# Mutating a minibinder against tumor necrosis factor alpha-induced protein 8-like protein 2

The target is tumor necrosis factor alpha-induced protein 8-like protein 2 from Clupeocephala.

Target sequence: MDVFSSKDMALKAQKKILSSMANRSSVQMFIDDTTSEIMDELYRVSKEYTGNKAVAQKVIKNMIKIAVKIGVLYRNHRFSEEELKIAQDFKKKLHQGAMTAISFYEVDFTFDKAVMSELLNSCRDLLINLVNTHLTAKSHDRINHVFNHYSDPQLLTKLYDPNGPFKPNLTKICTGLNKLIEDGTI

Starting binder sequence: GVSKKEFLDLRLYLREKLSKDDRERFIEAIKNPKSQEFKIVLEEIKASGVATKPEILSIIDQLLAEFN

A model of the two together, with the target as the first chain:
């Protein structure tokens, strides 16, 4: 069995990023347990879909790095008033995307890969706009890599196939997404 | 009839607006959108006043009209 832990990866990435960005809040985790569990399931889906452990690990690593860097910028008050409005728009779009993902899981005959893909692309574009003046071109590449991977209509179709191998993973992802919505995180 | 997009818009709006118990009943009922249970749930939602957005009320009315 592949022993993958996005929590362990997040701890390593957080340590390196905090060191380079001089963050004073070093004891507080930027990625909560529910998000880590969702990322573990996303890793498992990506690994099986691509047949490539290294590709799946890189996608999750990029996701973690993006989340931690944004968390650092936010907690250090680096976003302007205008950028905080973009962050609010990103949160609203992410919320809409999570709600849609759950809804397609709950009522499978309604699944629409183009709708799901378009929502993910919109989240990607908002996130790039949010960090445009703060992070490097490498971070933009990481954002594109993550969102373009999961917005793939073929991946989404296989993920949502009620007779496919990913139903247990999708169940755990949607359970986690619902918990994040209920907690106000997204 | 009600388009696929309108049906999704209804589901997302109500999922956010309904209490947890009402939401679970709605989600179960909508799996069979021609069922009597779905009709009853839509009627109760409309009567409750929880749905205030005109576009959503229009979708609910269109769905209810299909049961006649």
């Amino acid at each position: 069995m592949d022993v993958f832990s996005s929590k362990d990866m997040a701890l390593k990435a957080q340590k390196k990023i905090l060191s380079s960005m001089a963050n004073r809040s070093s004891v507080q985790m930027f990625i909560d347990d529910t998000t880590s569990e969702i990322m573990d399931e996303l890793y498992r889906v990506s690994k099986e879909y691509t047949g490539n452990k290294a590709v799946a690990q890189k996608v999750i690593k990029n996701m973690i790095k993006i989340a931690v860097k944004i968390g650092v910028l936010y907690r250090n008050h680096r976003f302007s008033e205008e950028e905080l409005k973009i962050a609010q728009d990103f949160k609203k779009k992410l919320h809409q995307g999570a709600m849609t993902a759950i809804s397609f899981y709950e009522v499978d005959f309604t699944f629409d890969k183009a709708v799901m893909s378009e929502l993910l692309n919109s989240c990607r574009d908002l996130l790039i706009n949010l960090v445009n003046t703060h992070l490097t071109a490498k971070s933009h590449d990481r954002i594109n890599h993550v969102f373009n991977h999961y917005s793939d209509p073929q991946l989404l179709t296989k993920l949502y196939d009620p007779n496919g191998p990913f139903k247990p993973n999708l169940t755990k992802i949607c359970t986690g997404l619902n918990k994040l919505i209920e907690d106000g995180t997204i | 009839g009600v388009s696929k997009k309108e049906f999704l818009d209804l589901r997302l709006y109500l999922r956010e607006k309904l209490s947890k118990d009402d939401r679970e009943r709605f989600i179960e009922a909508i799996k069979n959108p021609k069922s009597q249970e779905f009709k009853i749930v839509l009627e109760e939602i409309k009567a409750s006043g929880v749905a205030t957005k005109p576009e959503i009320l229009s979708i609910i009315d269109q769905l209810l009209a299909e049961f006649n």

All structures and binding effects here are computed predictions, with no experimental measurements behind them.

## L8S/R11Q/K20H

Is the L8S/R11Q/K20H mutant expected to outperform the starting binder?

Prediction: No, they perform alike, and the starting binder remains the parent sequence. In the binder's first helix, Leu8 lies against target Thr100 and Phe104, whereas the smaller serine only grazes the surface. Gln11 keeps arginine's hydrogen bond to the backbone of target Ser103 but trades those to the Ser103 and Thr110 side chains for one to Glu106. Binder Lys4 gains contacts with target Thr110 and Phe111, perhaps offsetting the losses. Position 20 makes no lasting contact either way.

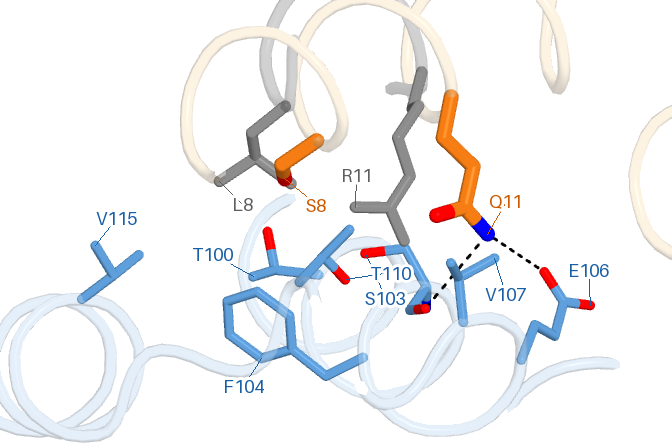
R11Q and L8S near target Thr100, Ser103, Phe104 and Glu106, with old side chains gray, new ones orange and target residues blue. These views use one predicted model apiece and draw its polar contacts as dashes; the text follows the consensus of the predictions, so the two can differ.

## L12A/K20I

Is it true that L12A/K20I is predicted to bind more poorly than the parent sequence?

Prediction: Yes, far more poorly. Binder Leu12 rests on target Met99, and the mutant cannot be placed reliably. Since position 20 has no stable contact in the parent, shrinking the hydrophobic leucine is the likelier cause, though it is not tested alone.

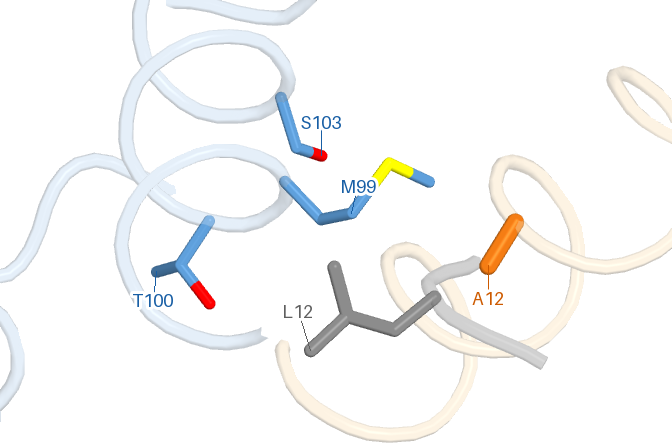
L12A beside target Met99, Thr100 and Ser103.

## E16P/R23V/K31R

Would the modelled binding of E16P/R23V/K31R be weaker than the parent's, or stronger?

Prediction: Probably neither, so the parent stays. Pro16 gives up glutamate's contact with target Met99, and Val23 loses arginine's salt bridge to target Glu182. In the binder's second helix, Arg31 hydrogen-bonds to the backbone of target Glu106, which lysine only brushed. Binder Lys4 again reaches target Thr110 and Phe111, so gains and losses may cancel.

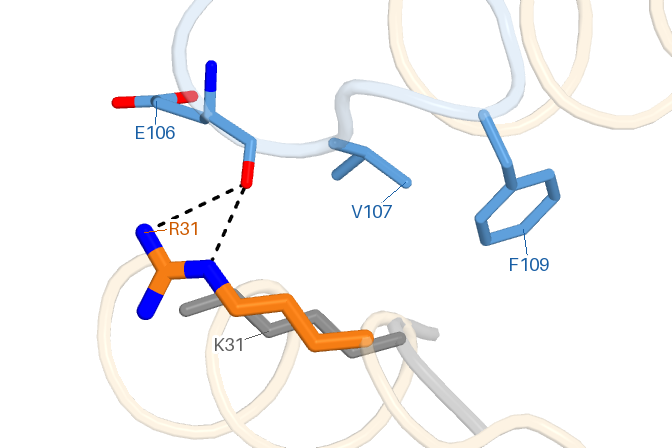
K31R beside target Glu106, Val107 and Phe109.

## L12Q/I30M

Could L12Q/I30M give the binder a tighter predicted hold?

Prediction: No, a looser hold, with no dependable bound structure. In the parent, binder Leu12 and Ile30 meet target Met99 and Val107, respectively. Polar glutamine may suit Met99 poorly, but the flexible methionine at position 30 could also contribute.

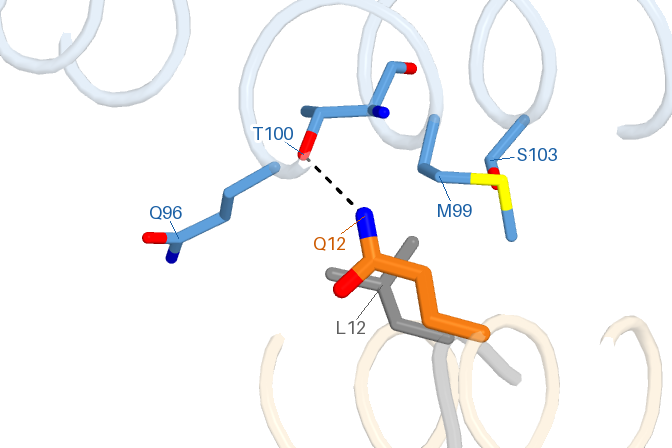
L12Q near target Gln96, Met99, Thr100 and Ser103.

## L14M/K31R

Judge L14M/K31R: does computed binding drop?

Prediction: No, it climbs sharply, and this mutant becomes the parent sequence. Arg31 again bonds to the backbone of target Glu106, a role suited to its long, donor-rich side chain. Binder Lys4 gains contact with target Thr110 and a hydrogen bond to the Phe111 backbone. Binder Arg11 loses its hydrogen bonds to target Ser103 and replaces binder Arg15 as the salt-bridge partner of Glu106.

Neither leucine nor methionine at position 14 steadily touches the target. Since K31R also appears in the neutral E16P/R23V/K31R mutant, neither mutation can take sole credit.

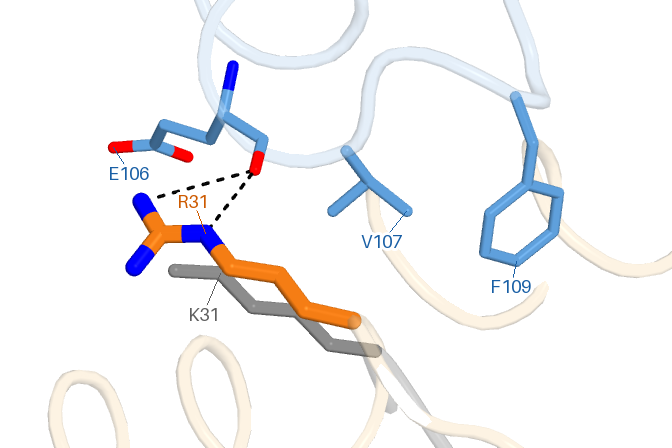
K31R with target Glu106, Val107 and Phe109.

## K4Y/L8I/R31V

Will K4Y/L8I/R31V let the modelled binder engage the target more strongly?

Prediction: No, much less strongly, and its placement is uncertain. The mutations remove binder Lys4 and Arg31, which bond to the target backbone at Phe111 and Glu106, and reshape the side chain facing target Thr100 and Phe104. Losing two long hydrogen-bond donors is a plausible cause.

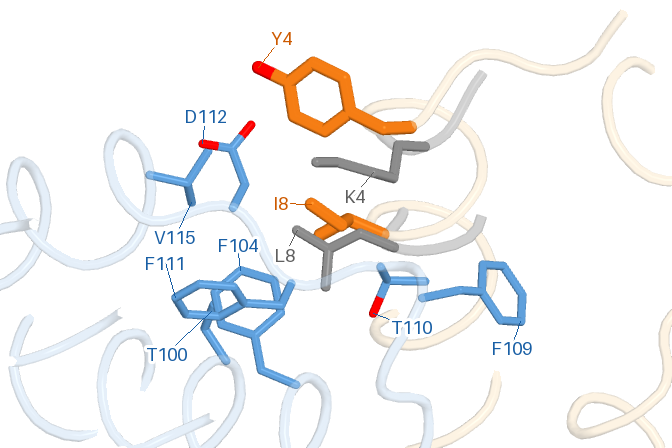
K4Y and L8I overlaid on the parent's pose, near target Thr100, Phe104, Thr110 and Phe111.

## F7D/R11L

Does F7D/R11L outperform the parent sequence in predicted binding?

Prediction: No, they perform alike, and the parent is kept. Binder Asp7 touches target Phe109, as phenylalanine did. Leu11 retains arginine's packing against target Ser103 and Val107, while the salt bridge to target Glu106 passes to binder Arg15. Binder Leu8 also reaches target Thr110. Position 11 apparently can do without a positive charge.

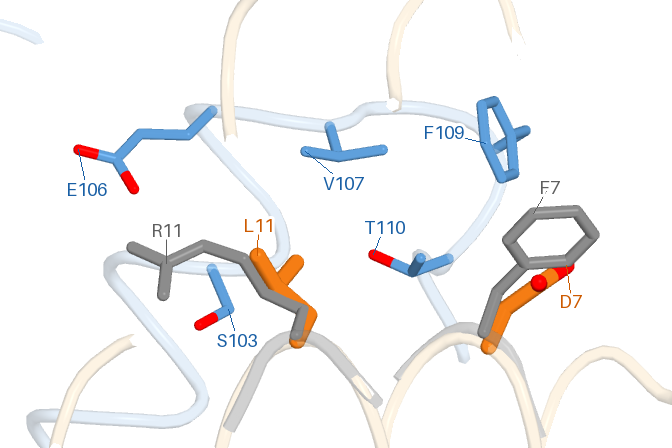
R11L and F7D near target Ser103, Glu106, Val107 and Phe109.

## F7Q/R11E/I27H

Is it true that F7Q/R11E/I27H is expected to bind more poorly than the parent?

Prediction: Yes, by a wide margin, and no reliable complex emerges. In the parent, binder Arg11 pairs with target Glu106, binder Ile27 leans on that same residue, and binder Phe7 meets target Phe109. Glu11 may repel Glu106, while the other two mutations put polar groups where nonpolar ones packed.

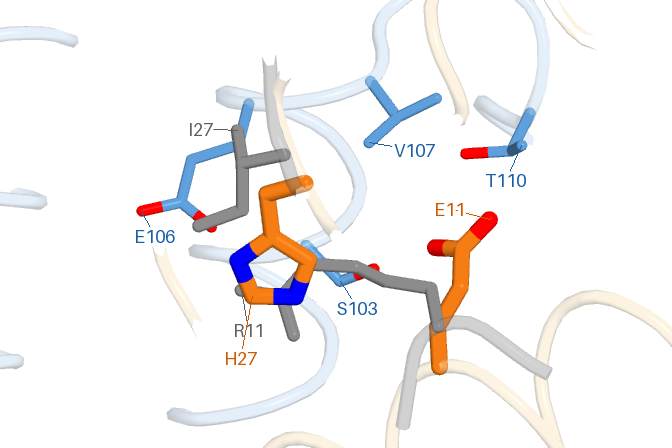
R11E and I27H near target Ser103, Glu106, Val107 and Thr110.

## L8Y/L12V/R31W

Would L8Y/L12V/R31W be predicted to bind more weakly than the parent, or more strongly?

Prediction: Much more weakly, most likely. Both binder leucines facing target Met99, Thr100 and Phe104 change size, and a bulky ring replaces the arginine bonded to target Glu106. Poor fit is a reasonable guess, but there is no trustworthy bound structure to check it against.

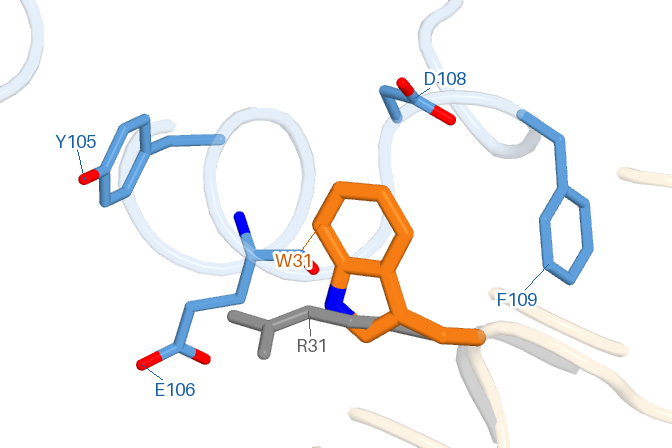
R31W overlaid on the parent's pose, near target Tyr105, Glu106, Asp108 and Phe109.

## F7R/R11E/R31M

Could F7R/R11E/R31M tighten the binder's computed hold?

Prediction: No, the hold is far looser, and the binding position is unresolved. Binder Glu11 would again bring negative charge near target Glu106, and Met31 cannot reproduce arginine's hydrogen bond to that residue. Arg7 also replaces the ring facing target Phe109, so the causes cannot be separated.

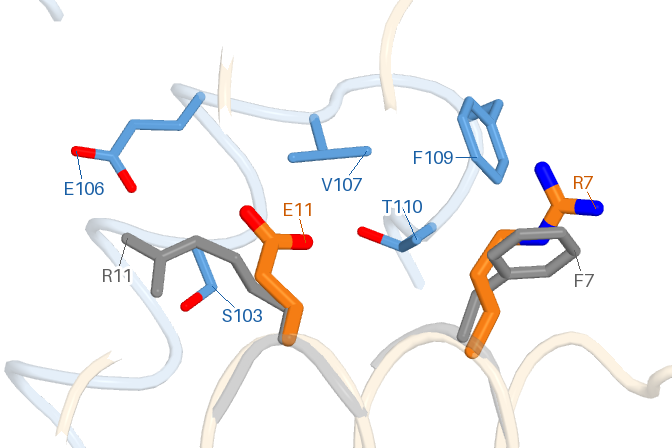
R11E and F7R overlaid on the parent's pose, near target Glu106, Val107 and Phe109.

## K4T/R15W

Judge K4T/R15W: does predicted binding drop?

Prediction: Yes, steeply, leaving no well-defined complex. Binder Thr4 is probably too short to reach the backbone of target Phe111 as lysine does. Binder Arg15 lies along target Met99 and hydrogen-bonds to Asn178, a double role that rigid tryptophan may not fill.

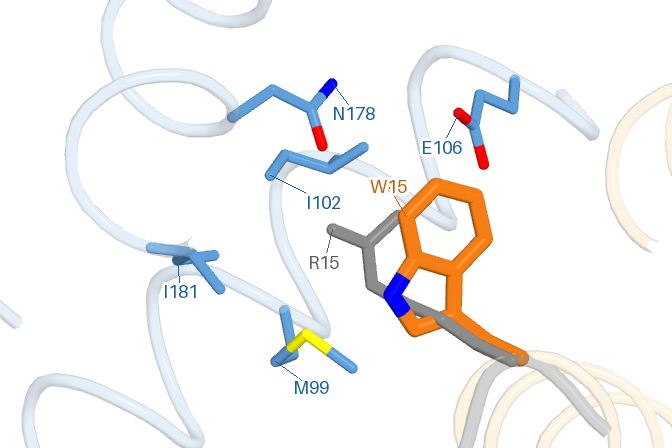
R15W overlaid on the parent's pose, near target Met99, Ile102, Glu106 and Asn178.

## K4E/R11K/R15P

Will K4E/R11K/R15P strengthen the binder's modelled engagement with the target?

Prediction: No, it weakens greatly, and the new contacts cannot be assigned. Glu4 removes the binder's side-chain donor to target Phe111. Pro15 removes the arginine spanning target Met99 and Asn178, and may kink the binder's first helix. Lys11 keeps the positive charge near target Glu106 and seems the mildest change.

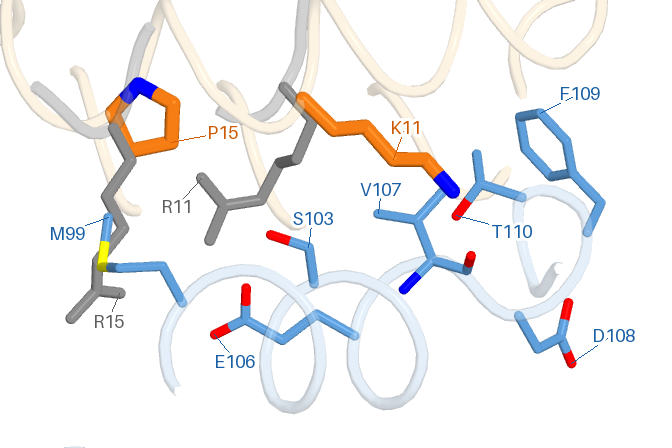
R11K and R15P overlaid on the parent's pose, near target Met99, Ser103, Glu106 and Val107.

## F7M/D9A/R11I

Is F7M/D9A/R11I expected to outperform the parent sequence at binding?

Prediction: Yes, it does, and it becomes the new parent. Binder Met7 preserves a nonpolar contact with target Phe109. Ile11 gives up target Ser103 and Glu106 but stays against Val107, a natural hydrophobic partner, while binder Arg15 takes over the Glu106 salt bridge. Position 9 has no stable contact before or after, although alanine may steady the helix better than aspartate. Any of the three could contribute.

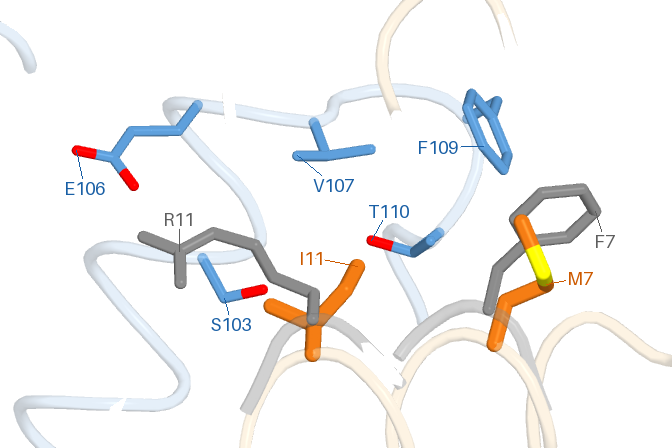
R11I and F7M near target Glu106, Val107 and Phe109.

## K5H/R23L/Q62R

Is it true that K5H/R23L/Q62R is predicted to bind more poorly than the parent?

Prediction: No, it binds more strongly and is carried forward. Binder His5 hydrogen-bonds to Asp112 in a target loop, where lysine had no regular partner, and binder Lys4 now touches Asp112 too. Binder Ile27 gains target Val107, and binder Arg15 moves its hydrogen bond from target Asn178 to Ser103. Positions 23 and 62 lack lasting contacts in both parent and mutant, making His5 a plausible but unproven source of the gain.

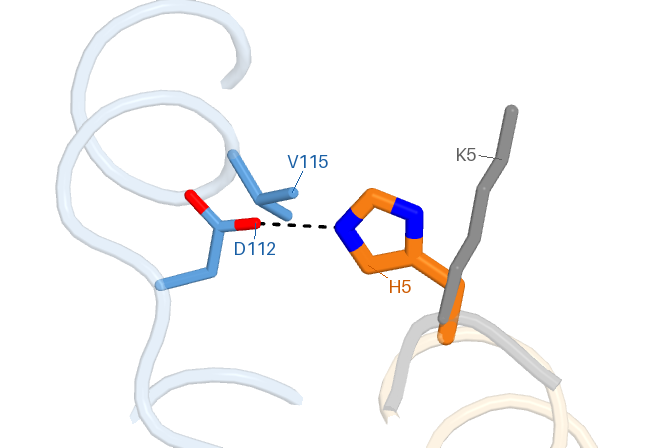
K5H beside target Asp112 and Val115.

## M7V/E16T/I27Y

Would the computed binding of M7V/E16T/I27Y be weaker than the parent's, or stronger?

Prediction: Weaker, most likely, so the parent stays. Binder Val7 keeps target Phe109 and adds Thr110, but Thr16 loses glutamate's contacts with target His95 and Met99, and Tyr27 loses target Val107. Binder Arg15 leaves target Ser103 and Glu106 for Asn178. Although binder Arg31 gains a salt bridge to Glu106, binder Glu24 brings a like charge close to it. Lost packing and repulsion may outweigh the gains.

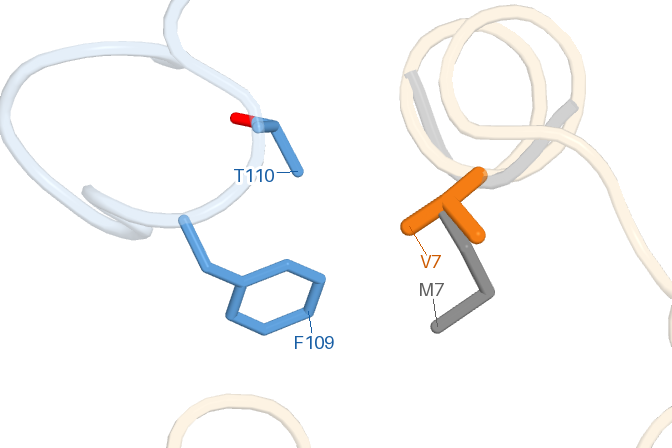
M7V beside target Phe109 and Thr110.

## What this target wants from a binder

The best design carries K5H/F7M/D9A/R11I/L14M/R23L/K31R/Q62R. It is predicted to bind far better than the starting binder, with a confidently modelled interface.

Final sequence: GVSKHEMLALILYMREKLSKDDLERFIEAIRNPKSQEFKIVLEEIKASGVATKPEILSIIDRLLAEFN

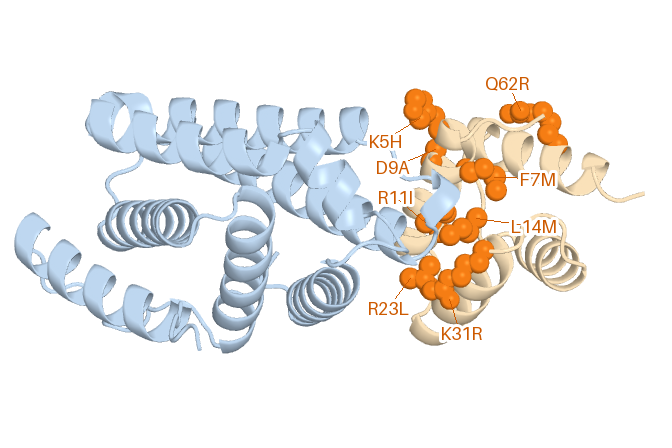
The whole final complex, with the target pale blue, the binder pale orange and side chains that differ from the start as orange spheres.

The predictions favor a nonpolar binder face: Leu12 against target Met99, Leu8 against target Phe104, Ile11, Ile27 and Ile30 around target Val107, and Met7 and Pro33 against target Phe109. Positions 7 and 11 tolerate some variety.

Around that face, they favor polar side chains with reach. Binder Lys4 and Arg31 bond to the target backbone at Phe111 and Glu106, and binder Arg15 spans target Met99, Ser103 and Glu106. Binder His5, Glu16 and Lys20 pair with target Asp112, His95 and Glu182, respectively.

The predictions disfavor a smaller or polar residue at binder position 12, glutamate at position 11, and replacing binder Lys4, Arg15, Ile27 or Arg31. Every mutant combines several mutations, so these preferences are inferences from recurring patterns.